User: How does this 87-residue minibinder sit on its target, a bacterial heme-binding protein?

Target: MDPLKIAKQVAELVEQEADRRGISVTFCAIDAHGNLILKHRMPGANLISIEMSERKAYTCAALPVIKTADMTLLARPGESLYTFASVAGGRYTVLGGGVPLRIDGTFVAGIGVSGGTTEQDVEIVEAAVARLGQVNR

Starting design: SQEEYERFLDHAFNKLSDANDEVIARASAGESKEEILAWLDEQFTEKAFNEFKKKHGFNDIDYDKYLKLWKNFAMIFRKYVAEMLDR

Predicted complex (target, then binder):
Amino acid sequence: MDPLKIAKQVAELVEQEADRRGISVTFCAIDAHGNLILKHRMPGANLISIEMSERKAYTCAALPVIKTADMTLLARPGESLYTFASVAGGRYTVLGGGVPLRIDGTFVAGIGVSGGTTEQDVEIVEAAVARLGQVNR
Amino acid sequence: SQEEYERFLDHAFNKLSDANDEVIARASAGESKEEILAWLDEQFTEKAFNEFKKKHGFNDIDYDKYLKLWKNFAMIFRKYVAEMLDR
Repeated sequence: MDPLKIAKQVAELVEQEADRRGISVTFCAIDAHGNLILKHRMPGANLISIEMSERKAYTCAALPVIKTADMTLLARPGESLYTFASVAGGRYTVLGGGVPLRIDGTFVAGIGVSGGTTEQDVEIVEAAVARLGQVNR
Repeated sequence: SQEEYERFLDHAFNKLSDANDEVIARASAGESKEEILAWLDEQFTEKAFNEFKKKHGFNDIDYDKYLKLWKNFAMIFRKYVAEMLDR
């Protein structure tokens, strides 16, 4: 299995899904060791998307069994995950748009999308992953 | 403390990862979604939390705070597993 080839395929699908919604995003894929595999910024993707796509990807590489969108409400003041984003020197995020990428049960990368609203980022990454599963069947 | 919180998360992440490996193995062996989720629920009970505390030396922590953290991770992970098994 070639993680870079898979990451390129997902990045292409992410860019297509973002284009369909009329927005520009940054995509990031990070492996199980915390190393960058691929980072693609679409023309026009805002500056913050560069950092946030990486944090979403890194979170899902470090904890490859949850999606960042599912942590957001649990990180409000007084909630159990409130300080989660400060762990590891601030490399984690609870903002939606990060998911673990698995092929046939094997972890490939934590991936993150940023550039739209949080809801758009989630829609884009989920649609891209779903389409990747169809292509690789 | 922050150090204690981070150490708890590290051990909890390992348990979640091990549980996910077992979920995948059970799914590959043909267990139904319902059977797998029933097994998963037994891994994250309050009894399991107390065993986890003792095993990793968390005997003197804020019980209610860390039980809530434990339950929240179990809930998020259960949602992830349920969605994965629907694929």

Model: It uses helices 1 and 4. Binder F13, L16, F73, I76, F77 and Y80 cover a hydrophobic patch around target L63, V65 and I66, while binder K68, K79 and E83 form salt bridges with target E79, D70 and K67, respectively. All structures and outcomes here are computed, with no experimental confirmation. Each candidate is compared with the parent, the best design so far.

User: With L9I/F77L/K79R, does the binder become less sticky toward the target?

Model: Yes, it is predicted to be less sticky. In the parent, L9 touches target F84, F77 touches target V65, and K79 pairs with target D70. The substitutions conserve chemistry, so shape may matter, but the candidate has no reliable pose to show where.

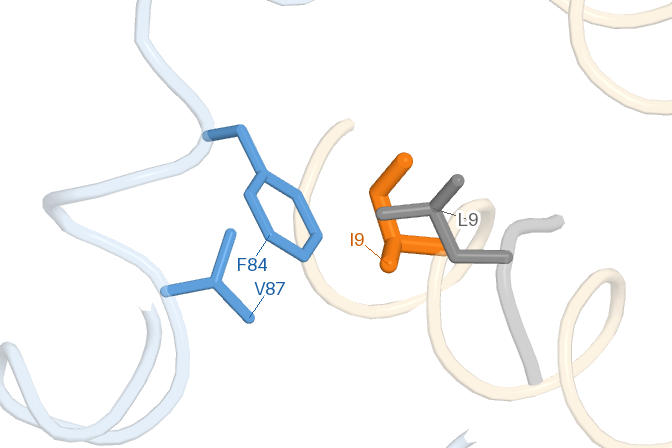
L9I beside target F84 and V87, with the old side chain gray, the new one orange and target residues blue. Throughout, dashed lines are the polar contacts of just the one model drawn; only those that persist from model to model count as bonds in the text.

User: Would E6M/F13I/I76W be preferred over the parent?

Model: No, the parent is predicted to bind far better. Its E6 meets target V87, F13 meets target L63 and F84, and I76 nestles among target I66, D70, M71 and L74. Tryptophan may be too bulky there, though the new contacts are uncertain and any of the substitutions could contribute.

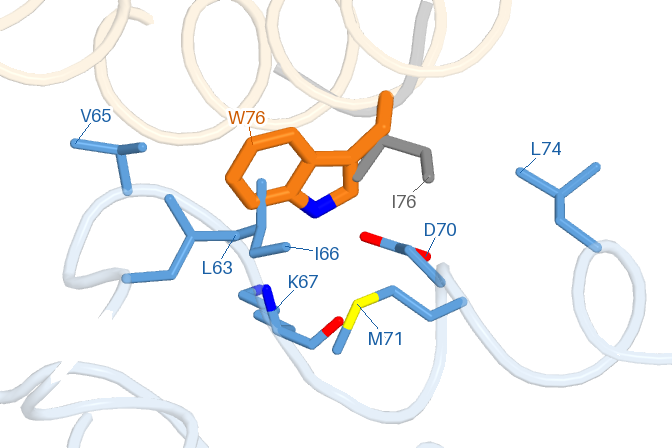
I76W overlaid on the parent's pose, near target I66, D70, M71 and L74.

User: What happens to binding with L16H/F77N/Y80F?

Model: Predicted binding decreases sharply. All three parent residues touch target V65, and Y80 also hydrogen-bonds to target R102. The candidate cannot be placed with confidence, but polar histidine and asparagine plausibly make poor partners for valine.

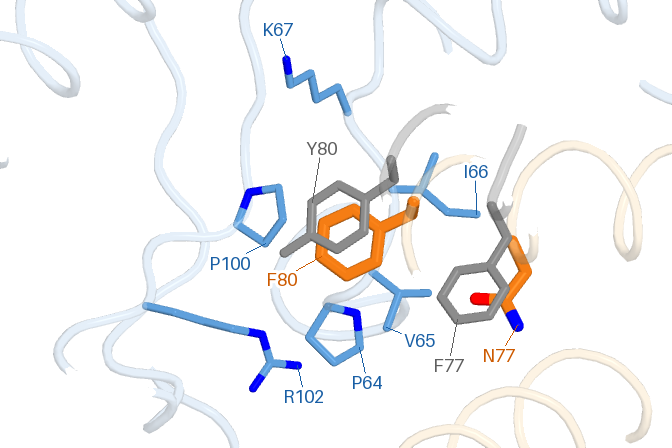
Y80F and F77N near target V65, I66 and R102.

User: Suppose N20W/I76N/K79R were present. Would this be a poorer binder?

Model: Yes, a far poorer one in the prediction. The parent's N20 rests against target V65, while its I76 and K79 both meet target D70. No dependable pose emerges, though losing the hydrophobic packing of I76 is one possible cause.

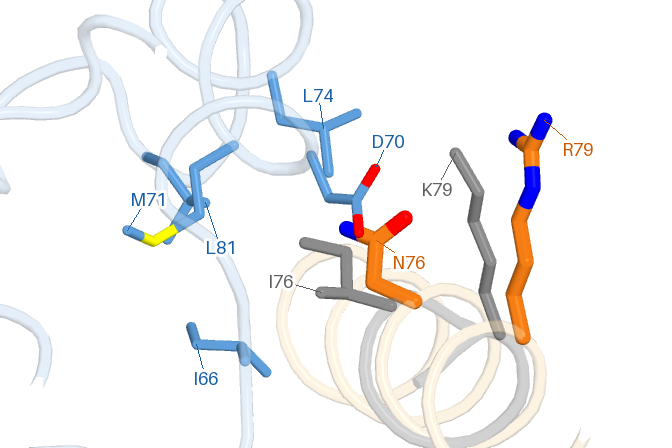
I76N and K79R overlaid on the parent's pose, near target I66, D70 and L74.

User: How would binding shift with F13Y/I24W/Y80F?

Model: It is expected to weaken greatly. The substitutions add a hydroxyl near target L63 and F84, add bulk beside target G105, and remove the hydroxyl that bonds to target R102. With the resulting arrangement uncertain, their effects cannot be separated.

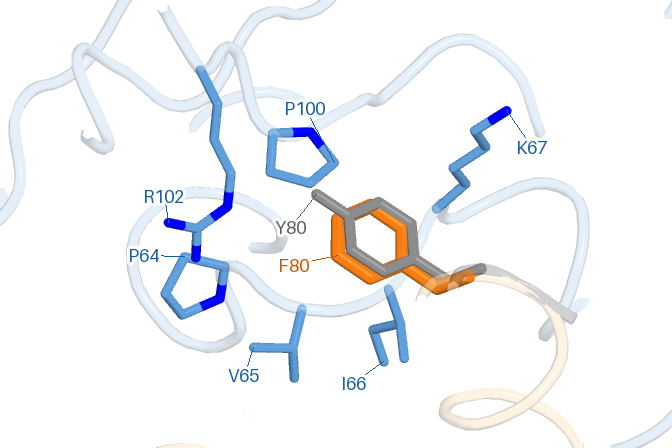
Y80F near target V65, P100 and R102.

User: Does L69Q alone make the binder less sticky?

Model: Yes, far less sticky by prediction. Binder L69 lies against target S80 and L81. Glutamine's contacts are unresolved, but its polar amide probably suits the target leucine less well than a hydrocarbon side chain does.

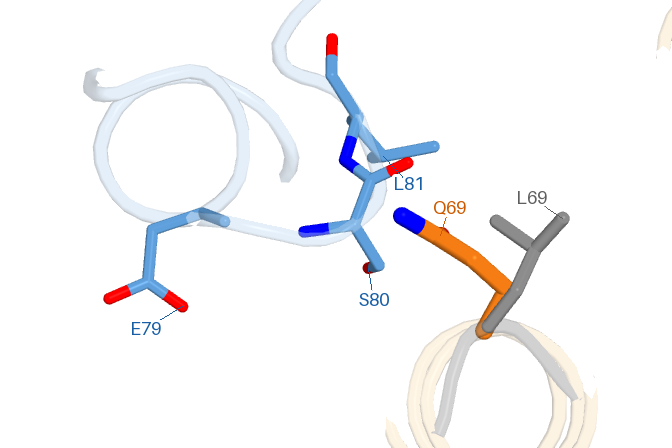
L69Q overlaid on the parent's pose, beside target E79, S80 and L81.

User: Would N72D be preferred for engaging the target?

Model: Yes, it is predicted to bind far better, and it becomes the parent. Like asparagine, aspartate touches target L74 and hydrogen-bonds to target S80, and it now packs against that serine too. Binder Q2 gains a hydrogen bond to target T83, while binder L69 and I76 lose target L81 and M71, respectively. A charged acceptor may strengthen the serine bond enough to outweigh repulsion from nearby target E79.

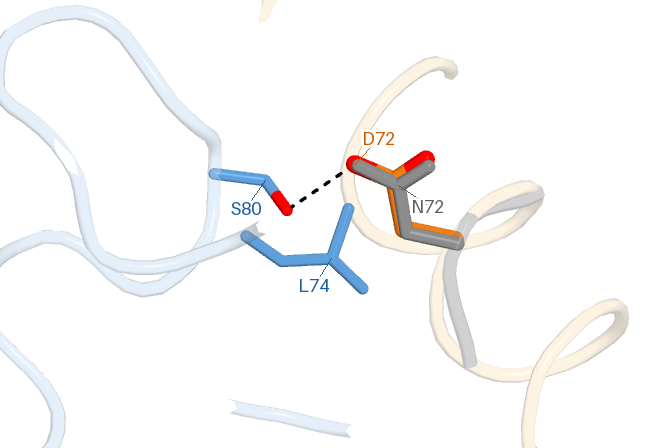
N72D beside target L74 and S80.

User: If I introduce S17F/F73L/Y80F, what happens to binding?

Model: Modelled binding increases, and all three carry forward. Binder S17 has no stable contact, whereas F17 covers target L63, P64 and V65. Binder F13 and L16 also gain contact with that valine. Binder L73 gives up target L63 and only grazes L81, and binder F80 keeps its packing but loses the bond to target R102. The new hydrophobic coverage may outweigh those losses, although no candidate isolates S17F.

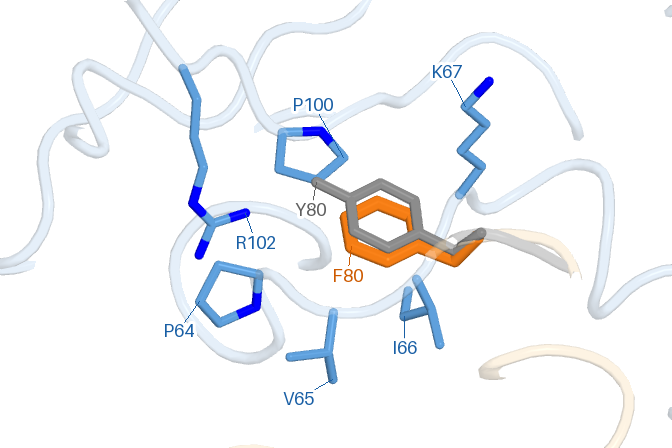
Y80F near target V65, I66, P100 and R102.

User: Suppose L73Y were present. Would binding be poorer?

Model: Yes, it is predicted to be much poorer. Leucine's light touch on target L81 gives way to a tyrosine with no lasting contact, and binder F13 loses target V65. The larger, hydroxyl-bearing ring may disturb neighbouring packing.

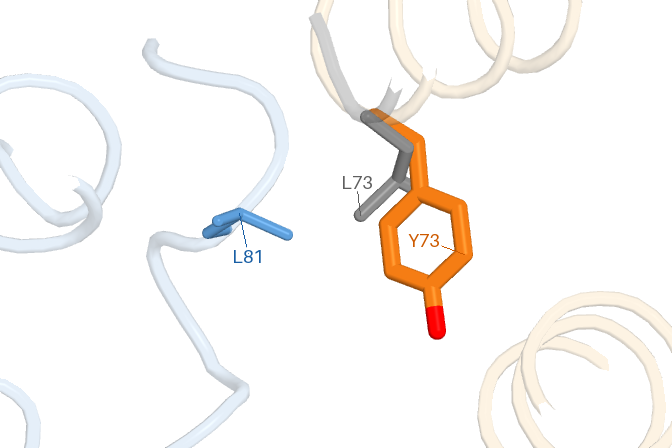
L73Y beside target L81.

User: How would binding shift if the binder took on L16M/S28K/R87Q?

Model: It is expected to strengthen, making this the new parent. Binder M16 keeps leucine's contact with target V65, K28 newly brushes target D104, and Q87 drops arginine's marginal contact with target R102. Binder F13 and I24 gain target I66 and G105, respectively. Better charge matching and adjusted packing could both contribute.

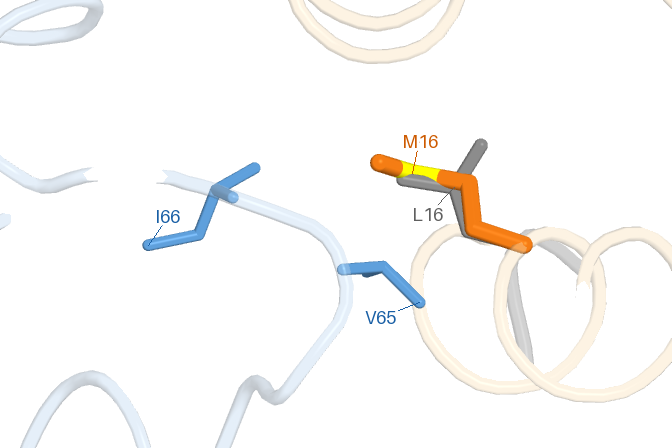
L16M beside target V65 and I66.

User: Is the binder less sticky with E6L/K68T/I76K?

Model: Yes, its predicted grip is far weaker. The parent's E6 touches target V87, K68 pairs with target E79, and I76 meets target I66 and D70. The candidate's placement is unclear, but threonine cannot keep the salt bridge, and lysine would bring charge into a largely hydrophobic spot.

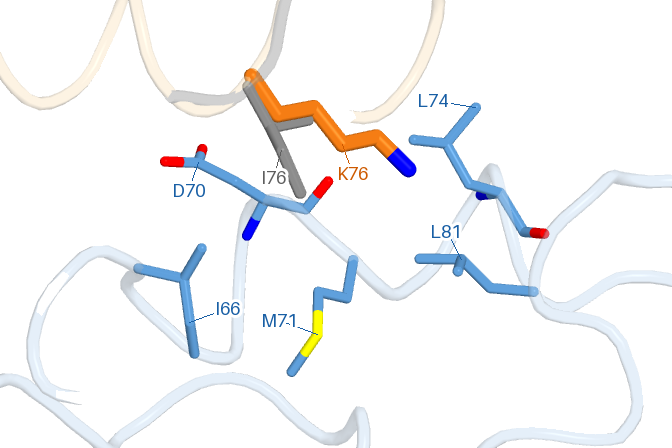
I76K overlaid on the parent's pose, near target I66, D70 and L74.

User: Would L9I/F13Y/M16R be favored over the parent?

Model: No, the parent binds better in the prediction. Binder I9 meets target F84 more fully, and Y13 retains target L63, V65 and I66. However, R16 only skims target V65, and binder I76 trades target I66 for L74. Replacing methionine with a charged residue beside valine may be part of the cost.

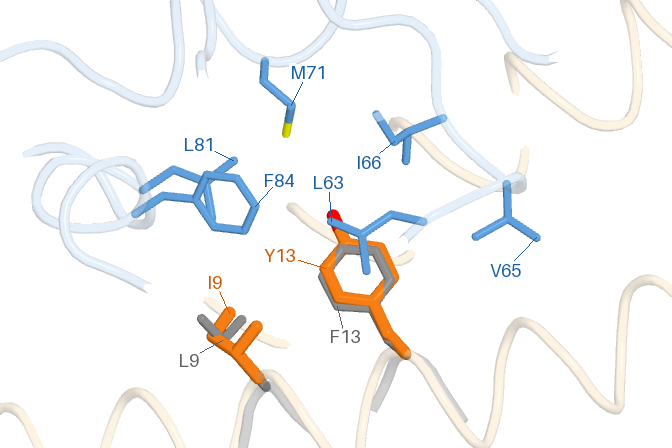
F13Y and L9I near target L63, V65, I66 and F84.

User: What does introducing N20M/F58L/F80Y do to binding?

Model: Computed binding stays about level, so the parent is kept. Binder M20 keeps target V65 and adds R102, binder Y80 restores the hydrogen bond to that arginine, and position 58 stays off the interface. Binder E6 and F13 lose target V87 and I66, respectively, perhaps cancelling the gains.

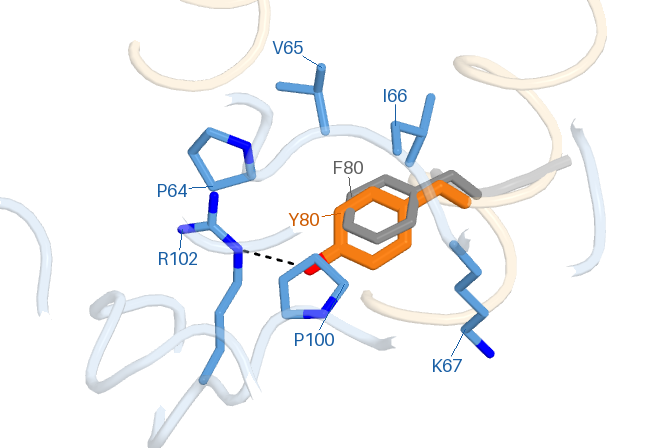
F80Y near target K67, P100 and R102.

User: Suppose only N20L were present. Would the binder be poorer?

Model: No, it is predicted to be about as good, and the parent stays. Both side chains touch target V65, so leucine's extra hydrophobicity appears to add little here.

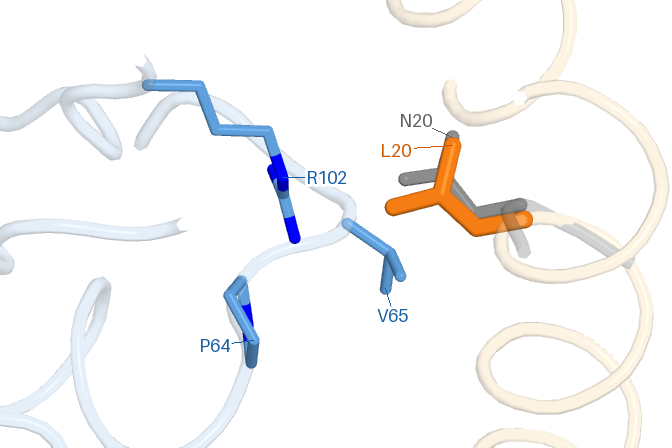
N20L near target P64, V65 and R102.

User: How would binding respond to F77V?

Model: It is expected to weaken. Phenylalanine rests against target V65, which the shorter valine scarcely reaches. Neighbouring contacts also rearrange, with binder F13 losing target V65 and binder I76 exchanging target D70 for L74. This suggests that position 77 needs reach as well as hydrophobicity.

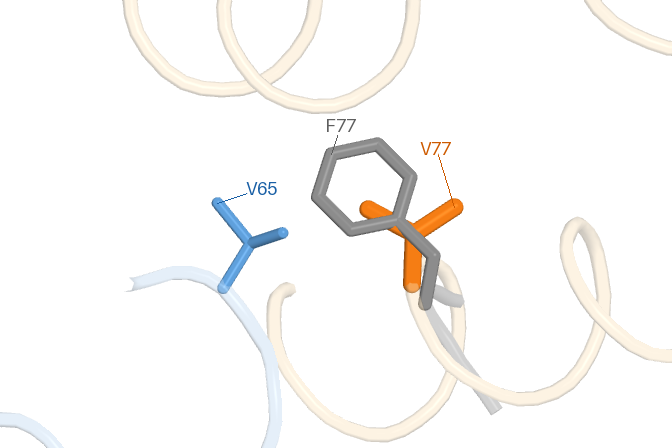
F77V beside target V65.

User: Does M16L/N20Q/I24V make the binder less sticky?

Model: Yes, less sticky as modelled. Binder L16 still touches target V65, and Q20 adds hydrogen bonds to target R102 and the P64 backbone. But V24 loses target G105, and binder F13 loses target I66. The new bonds compete with water and may not repay the lost packing.

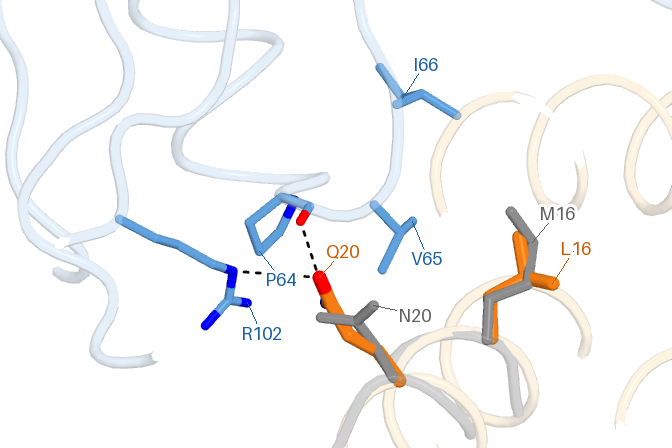
N20Q and M16L near target P64, V65, I66 and R102.

User: Would L9I/I24T/F80N engage the target better than the parent?

Model: No, the prediction favors the parent. Binder I9 improves contact with target F84, but T24 loses target G105. Binder N80 touches target V65 and hydrogen-bonds to its backbone, yet gives up the ring's contacts with target I66 and P100. Again, lost packing may outweigh an added polar bond.

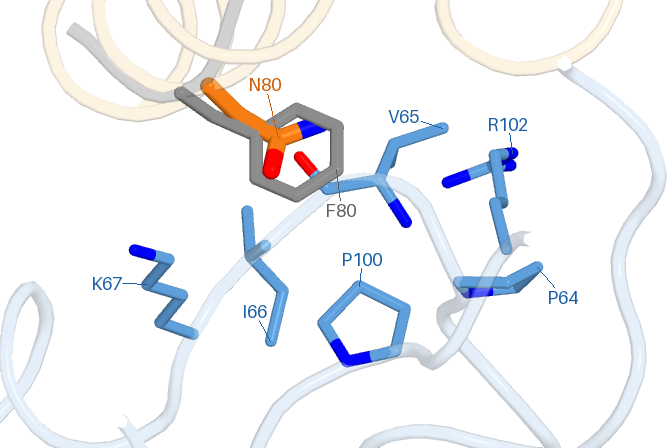
F80N near target V65, I66 and P100.

User: Which design comes out best overall?

Model: The one carrying L16M/S17F/S28K/N72D/F73L/Y80F/R87Q. It is predicted to bind far better than the start, with a confidently modelled interface.

Its sequence is: SQEEYERFLDHAFNKMFDANDEVIARAKAGESKEEILAWLDEQFTEKAFNEFKKKHGFNDIDYDKYLKLWKDLAMIFRKFVAEMLDQ

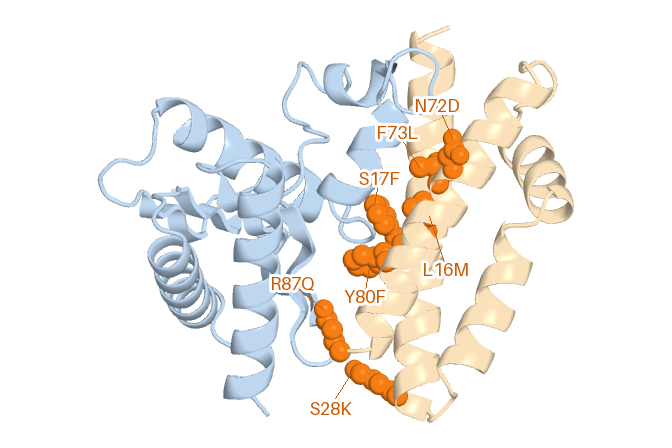
The final complex, with the target pale blue, the binder pale orange and side chains that differ from the start as orange spheres.

User: What does this target want from a binder?

Model: The predictions favor hydrophobic coverage of the target loop from L63 to I66, supplied by binder F13, F17, F77 and F80 alongside M16 and I76. Near target S80 and L81, they favor aspartate at binder position 72 and leucine at 69 and 73, each supported by a single-substitution comparison. The best design also keeps its I24 against target G105 and the salt bridges from its K68, K79 and E83, while position 20 accepts asparagine or leucine.

They disfavor glutamine at binder position 69, tyrosine at 73 and valine at 77. Less certainly, since the substitutions come in groups, they disfavor bulky or polar replacements at 76, histidine or arginine at 16, and giving up packing to gain hydrogen bonds.